Designing a minibinder for prostamide/prostaglandin F synthase

The target is prostamide/prostaglandin F synthase from Endopterygota, and the binder is a helical miniprotein of 69 residues.

Target sequence: MDISKIAKTTLKNIKTGDTITMESLWADKTAVVIFFRRWGCMFCRVWAKEISEISDEIEANGARLVGIGVDSVGAKEFVEGNFFKGDLYISEEQKIYNDLGFKRFNIVSILTSLLWKESREAVSKGRALGVGGDMKGDGLQNGGALVVQKGGKVLFEFKQDGPAEQVPNSKFLEILKAQNAKN

Starting binder: NEEEREIRRLYTIVAREILKIRARGLGEEELENLRFRARMVVQFVARYFGISFREARRIFIEVYRRENQ

Computed backbone of the complex, before any changes:
Amino acid sequence: MDISKIAKTTLKNIKTGDTITMESLWADKTAVVIFFRRWGCMFCRVWAKEISEISDEIEANGARLVGIGVDSVGAKEFVEGNFFKGDLYISEEQKIYNDLGFKRFNIVSILTSLLWKESREAVSKGRALGVGGDMKGDGLQNGGALVVQKGGKVLFEFKQDGPAEQVPNSKFLEILKAQNAKN
Amino acid sequence: NEEEREIRRLYTIVAREILKIRARGLGEEELENLRFRARMVVQFVARYFGISFREARRIFIEVYRRENQ
Repeated sequence: MDISKIAKTTLKNIKTGDTITMESLWADKTAVVIFFRRWGCMFCRVWAKEISEISDEIEANGARLVGIGVDSVGAKEFVEGNFFKGDLYISEEQKIYNDLGFKRFNIVSILTSLLWKESREAVSKGRALGVGGDMKGDGLQNGGALVVQKGGKVLFEFKQDGPAEQVPNSKFLEILKAQNAKN
Repeated sequence: NEEEREIRRLYTIVAREILKIRARGLGEEELENLRFRARMVVQFVARYFGISFREARRIFIEVYRRENQ
């Protein structure tokens, strides 16, 4: 993945409205970046809560946790639900998801993906956690994750194939610990 | 109409997958989870085609019943 294409792309902080560049996320330390597909998605809210369980450990390993969404639809409800402990941004340019190669569904694939094992498991978790959700926004956009080392070296990339796919917390910690051992 | 025909085609694909999953023999908790995911399919269809949830659900039940014969 060539991160230089998106380094100057602007993000807007959901709470403050302040604008930053993507590269500022990893200017002073490693960034763990979650690209949510849709703020109202039950599966995104499950992932947000689960990755937030290790937010302190991410910080202890010298990294920051950041979430990005494709637009503002449902952002207020997501913030009010307290699903995510990291800073939250909206991409001001739709093209970030395209430039990173995050996938889009066709209608058949999104419907059938709801029957996958990952979707079954995520529904069980989401109902237990009471995260709720809705269908507003771009229902065909998938997301992913990046771990970008201080200065811009990509340590890890993940692109969702289904709306309930996520990276296990242990994988993020493994990456950060490996980074620290090689310093 | 042409839109309803497309909805029925999509639902046929989903219903057949649901029936395959059910044929494996599900416990009550797994069956409730599957019903929830089927409801999510209906919600998505309703949103995507701009029809009410009630109408999207009505069509789904008709397709599911036919496929389950």

The site centres on a hydrophobic helical stretch of the target: I107, V108, I110, L111, L114 and L115. Around it lie M42 and F43, a more polar helix bearing R120, V123, S124 and R127, and a loop running from M135 to L140. All structures and binding outcomes here come from computation, not from experiment. Each trial alters the parent, meaning the best design so far, and is compared with it.

Trial 1. What does I13L+N33L+L34M do, given that binder I13 rests on target V108, N33 hydrogen-bonds to target S124 and the R120 backbone, and L34 grazes target L115? Prediction: The variant scores far below the parent and cannot be placed reliably on the target. Leucine's side chain cannot make asparagine's hydrogen bonds, a plausible cause, although the three substitutions are not tested apart.

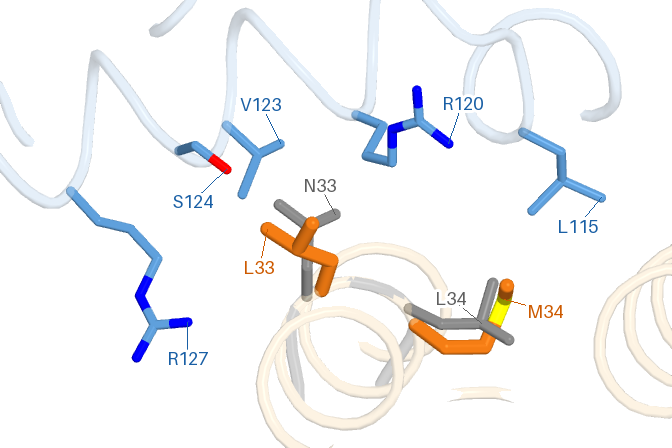
N33L and L34M overlaid on the parent's pose near target L115, R120 and S124, with old side chains gray, new ones orange and target residues blue. Here and below, any dashes link polar atoms that lie close in one sampled model; a bond that most other predictions lack is treated as absent in the text.

Trial 2. Binder E29 has no lasting target contact, F44 sits among target I107, I110, L111, M135, G139 and L140, and R47 lies against target M135 and K136. How does E29D+F44L+R47H fare? Prediction: It is expected to enhance affinity and becomes the parent. H47 gains a hydrogen bond to the M135 backbone, D29 still has no steady partner, and L44 keeps only I110, L111 and M135. The new bond may outweigh the lost packing, but this trial cannot assign credit.

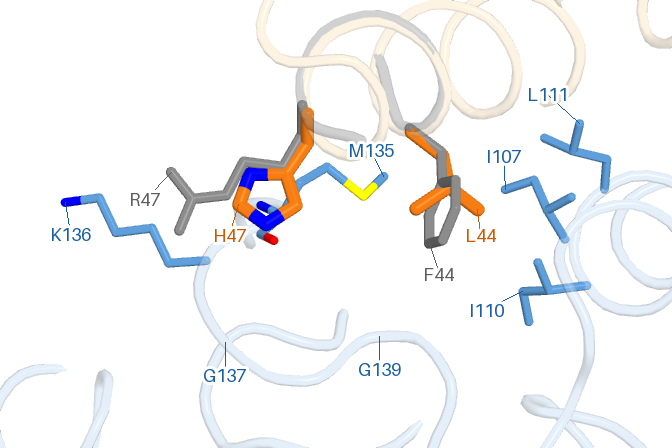
F44L and R47H beside target I107, I110, L111, M135 and K136.

Trial 3. What happens when H47W puts a larger ring where binder H47 bonds to the backbone of target M135? Prediction: The variant scores about level with the parent, so H47 stays. Tryptophan bonds to the target G137 backbone instead and lies along D138, G139 and L140, apparently trading one hold on the loop for a comparable one.

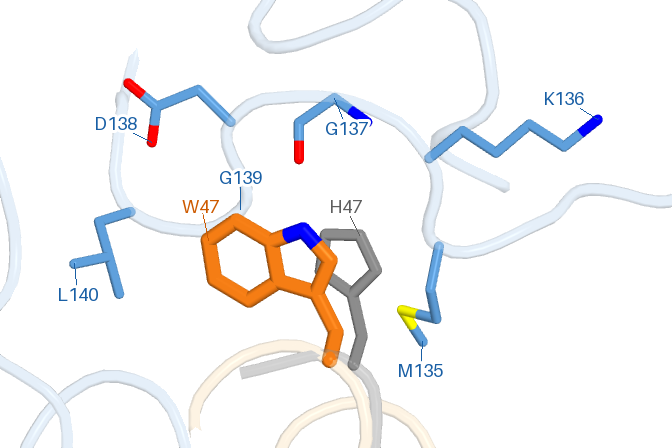
H47W beside the target loop from M135 to L140.

Trial 4. Binder L44 touches target I110, L111 and M135. What follows from L44F, which restores the original residue? Prediction: This scores above the parent and is carried forward. The ring also reaches target I107 and G139, while binder I13, M40 and F49 gain contact with target V108, M135 and I107, respectively. Phenylalanine probably fills this hydrophobic hollow better, which implies that the gain in trial 2 comes from E29D, R47H or both.

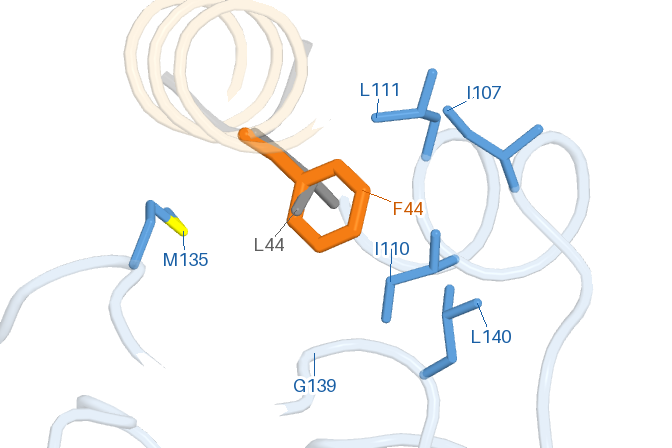
L44F among target I107, I110, L111, M135 and G139.

Trial 5. Does F49Y, adding a hydroxyl to a binder ring that leans on target I107, make a difference? Prediction: Expected affinity is essentially unchanged, and F49 is kept. Tyrosine meets the same I107, suggesting that the ring supplies the contact and the hydroxyl adds little.

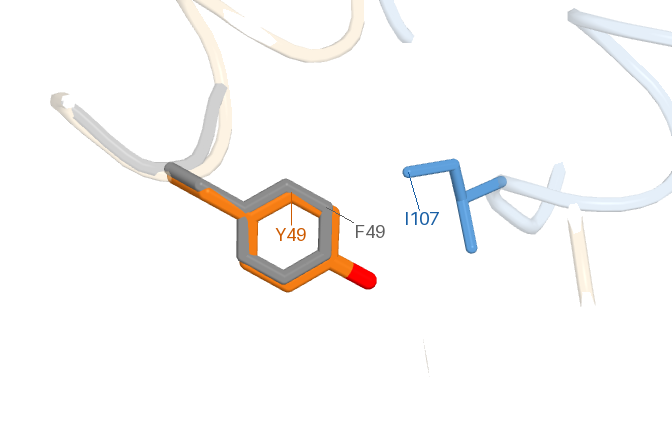
F49Y next to target I107.

Trial 6. Neighbouring binder Y48 also leans on target I107. What does removing its hydroxyl with Y48F do? Prediction: The substitution is expected to reduce affinity and is dropped. F48 keeps I107 and adds target L140, so the contacts do not explain the loss.

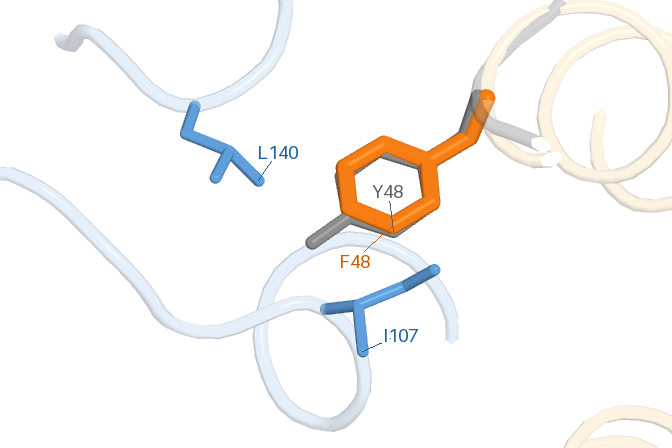
Y48F with target I107 and L140.

Trial 7. Binder M40 meets target F43, L114 and M135, F44 occupies the hollow between target helix and loop, and Y48 touches target I107. How does the site respond to M40F+F44R+Y48W? Prediction: The variant falls far below the parent. R44 retains only L111 and M135 as packing partners and sits near the target's own R37 and R38, while binder H47 loses its hold on M135. F40 and W48 still find hydrophobic partners. A positive charge in a greasy pocket beside other arginines is the likeliest problem, though it is not isolated here.

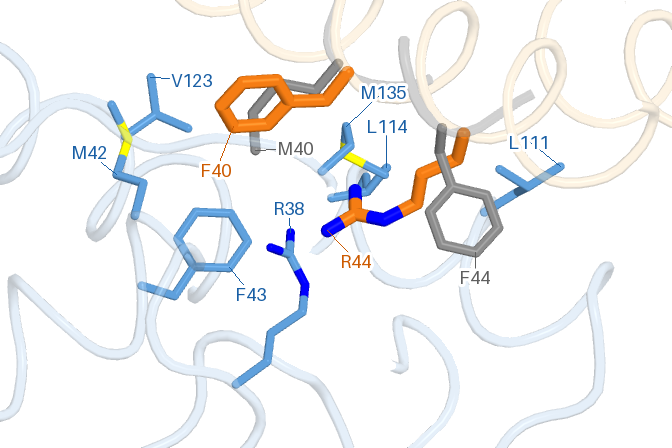
F44R and M40F near target R38, M42, F43, L111, L114 and M135.

Trial 8. On the binder's first helix, L10 contacts target I107, V108 and L111. What comes of trimming it with L10A? Prediction: The substitution is expected to enhance affinity, and the variant becomes the parent. Alanine only brushes V108 and L111, but binder V14 now reaches L111. The smaller side chain may let the helix settle more comfortably against the target.

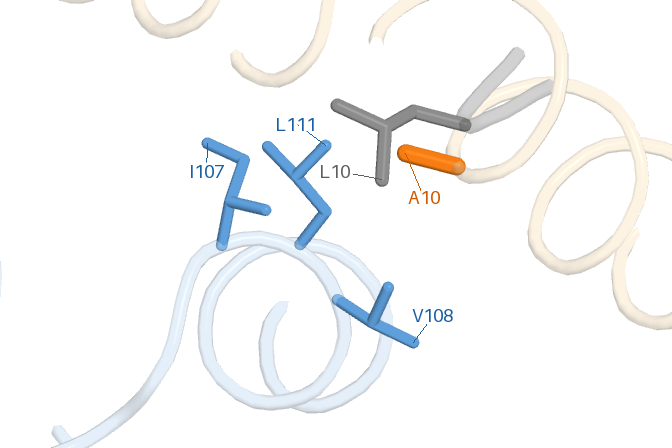
L10A facing target I107, V108 and L111.

Trial 9. What if H47N replaces the binder ring that bonds to the target M135 backbone with an amide? Prediction: The two designs score about the same, and H47 remains. Asparagine preserves both the bond and the contact with M135. Together with trial 3, this suggests that a bond to the loop backbone matters more than which side chain provides it.

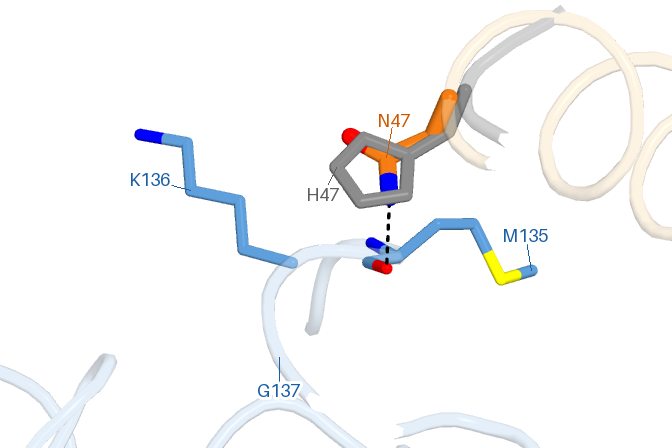
H47N beside target M135, K136 and G137.

Trial 10. Binder E32 forms a salt bridge with target R127. How does E32Y compare? Prediction: Little change in affinity is expected, so the parent stands. Tyrosine lies against R127, and this packing may make up for the lost charge pair.

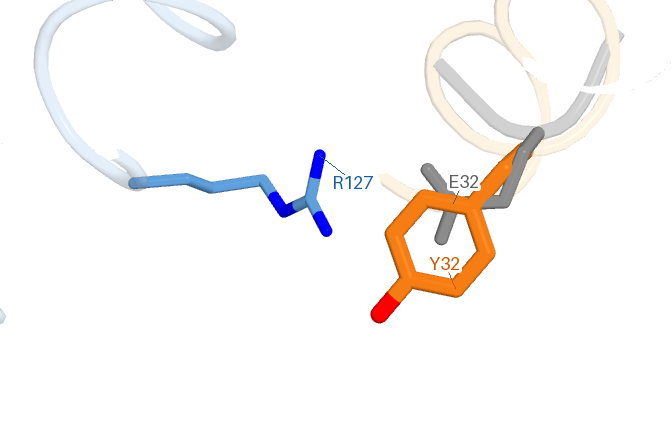
E32Y next to target R127.

Trial 11. Binder F36 covers target M42, V123 and R127, binder R37 bonds to the backbone of target L114 and L115, and H47 bonds to that of target M135. What does F36E+R37L+H47W bring? Prediction: It scores below the parent. E36 keeps only V123, L37 packs without the backbone bonds, and W47 merely skims the loop. Binder N33 also loses its hydrogen bonds. Since H47W alone is neutral in an earlier parent, the changes at 36 and 37 are the likelier causes.

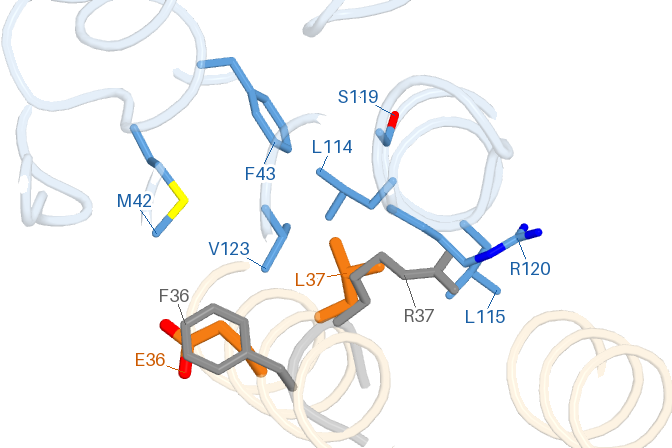
R37L and F36E near target M42, L114, L115, R120 and V123.

Trial 12. Binder I13 and E17 touch target V108 and L115, respectively, and M40 now rests on target F43 and L114. Where does I13L+E17D+M40F land? Prediction: The combination is expected to reduce affinity and is set aside. L13 only grazes target V108 and T112, D17 keeps L115, and F40 gives up L114 while adding target M42 and M135. A poorer fit of shape at 13 or 40 could be responsible, but the effects cannot be separated.

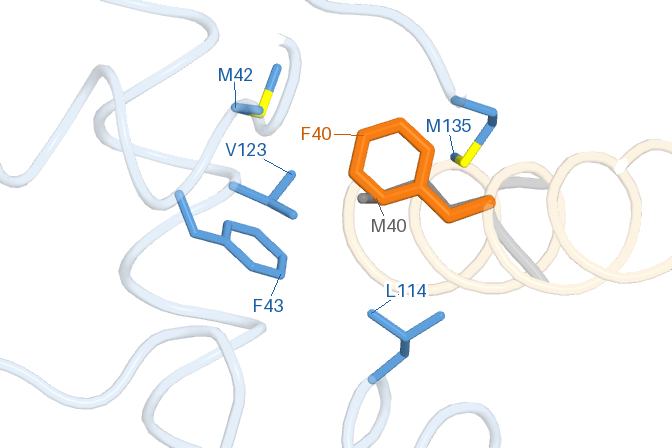
M40F among target M42, F43, L114 and M135.

Trial 13. What about I13L+R37Y+Y48M, where binder I13 touches target V108, R37 bonds to the target L114 and L115 backbone, and Y48 now contacts target I107 and L140? Prediction: This is expected to reduce affinity sharply. Y37 lies against L114 and L115 without bonding to them, L13 makes only light contact, and M48 keeps both partners. Binder N33 loses its bond to the target R120 backbone but gains one to R127. The missing backbone bonds may account for part of the drop.

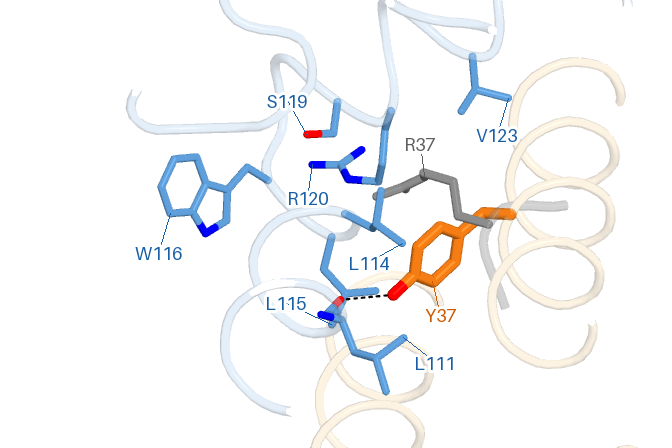
R37Y beside target L114, L115, R120 and V123.

Trial 14. Binder R37 bonds to the target backbone but also lies near the like-charged target R120. With I13 on target V108 and F36 on target M42, V123 and R127, what is the effect of I13M+F36Y+R37D? Prediction: The variant scores below the parent. M13 and Y36 keep those partners, whereas D37 touches R120 and V123 without bonding to L114 or L115. Binder N33 again loses its R120 bond. Arginine's reach and hydrogen-bond donors seem worth the nearby like charge, although position 37 is never changed alone.

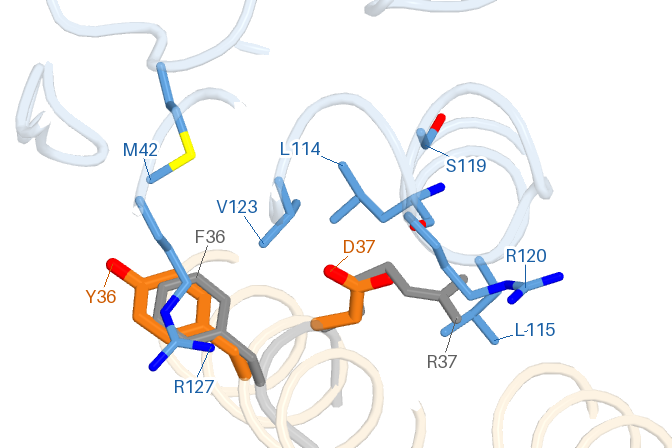
R37D and F36Y near target M42, L114, L115, R120, V123 and R127.

Trial 15. Binder I18, in the first helix, rests on target L115. What does I18P do? Prediction: It scores far below the parent. P18 has no lasting target contact, and its neighbours shift, with binder I13 leaving target V108 and V14 moving from target L111 to L115. Proline lacks the backbone NH that a helix needs, so it probably distorts this one as well as removing a contact.

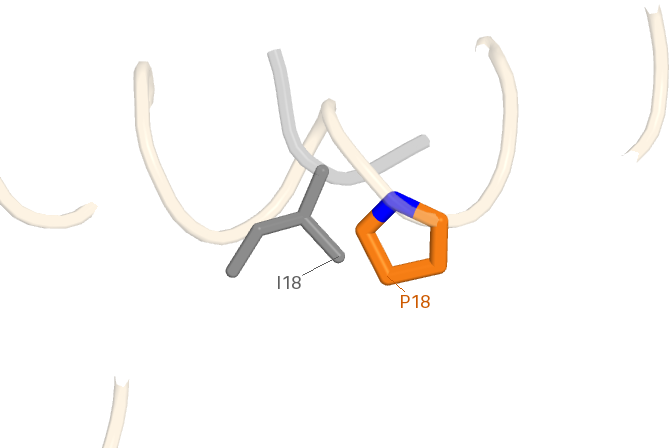
I18P, with the parent overlaid on the variant's pose and no target residues drawn.

The best design is the one from trial 8. It carries L10A+E29D+R47H and scores far above the starting binder.

Final binder: NEEEREIRRAYTIVAREILKIRARGLGEDELENLRFRARMVVQFVAHYFGISFREARRIFIEVYRRENQ

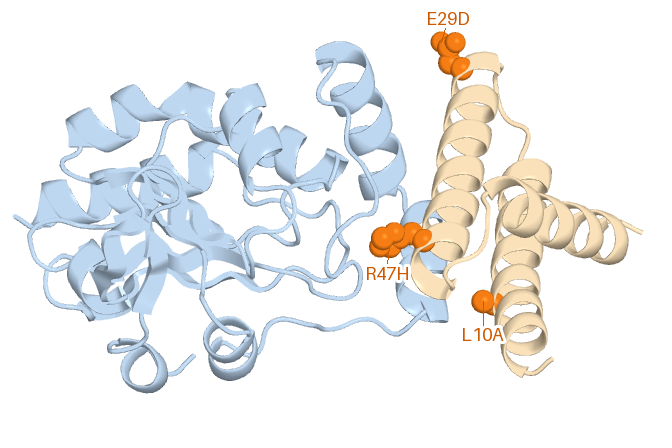
The final complex, with the target pale blue, the binder pale orange and the side chains of L10A, E29D and R47H as orange spheres.

The predictions favor a hydrophobic centre on the binder's second helix. Phenylalanine at 44 spans the target's helix and loop, supported by M40, V41 and V45, while F36 covers target M42 and V123. Against target I107, binder position 48 does better with tyrosine than phenylalanine, and 49 accepts either. On the first helix, they favor a small residue at 10, with I13, V14, E17 and I18 lining target V108, L111 and L115.

Around this centre, the predictions favor side chains that hydrogen-bond to the target's backbone: binder N33 to R120, binder R37 to L114 and L115, and histidine, asparagine or tryptophan at 47 to the loop. Binder position 32 can meet target R127 with either an acid or an aromatic ring. They argue against proline in the first helix and, on the less direct evidence of combined substitutions, against charge at 36 or 44 and against replacing N33 or R37 with side chains that give up their backbone bonds.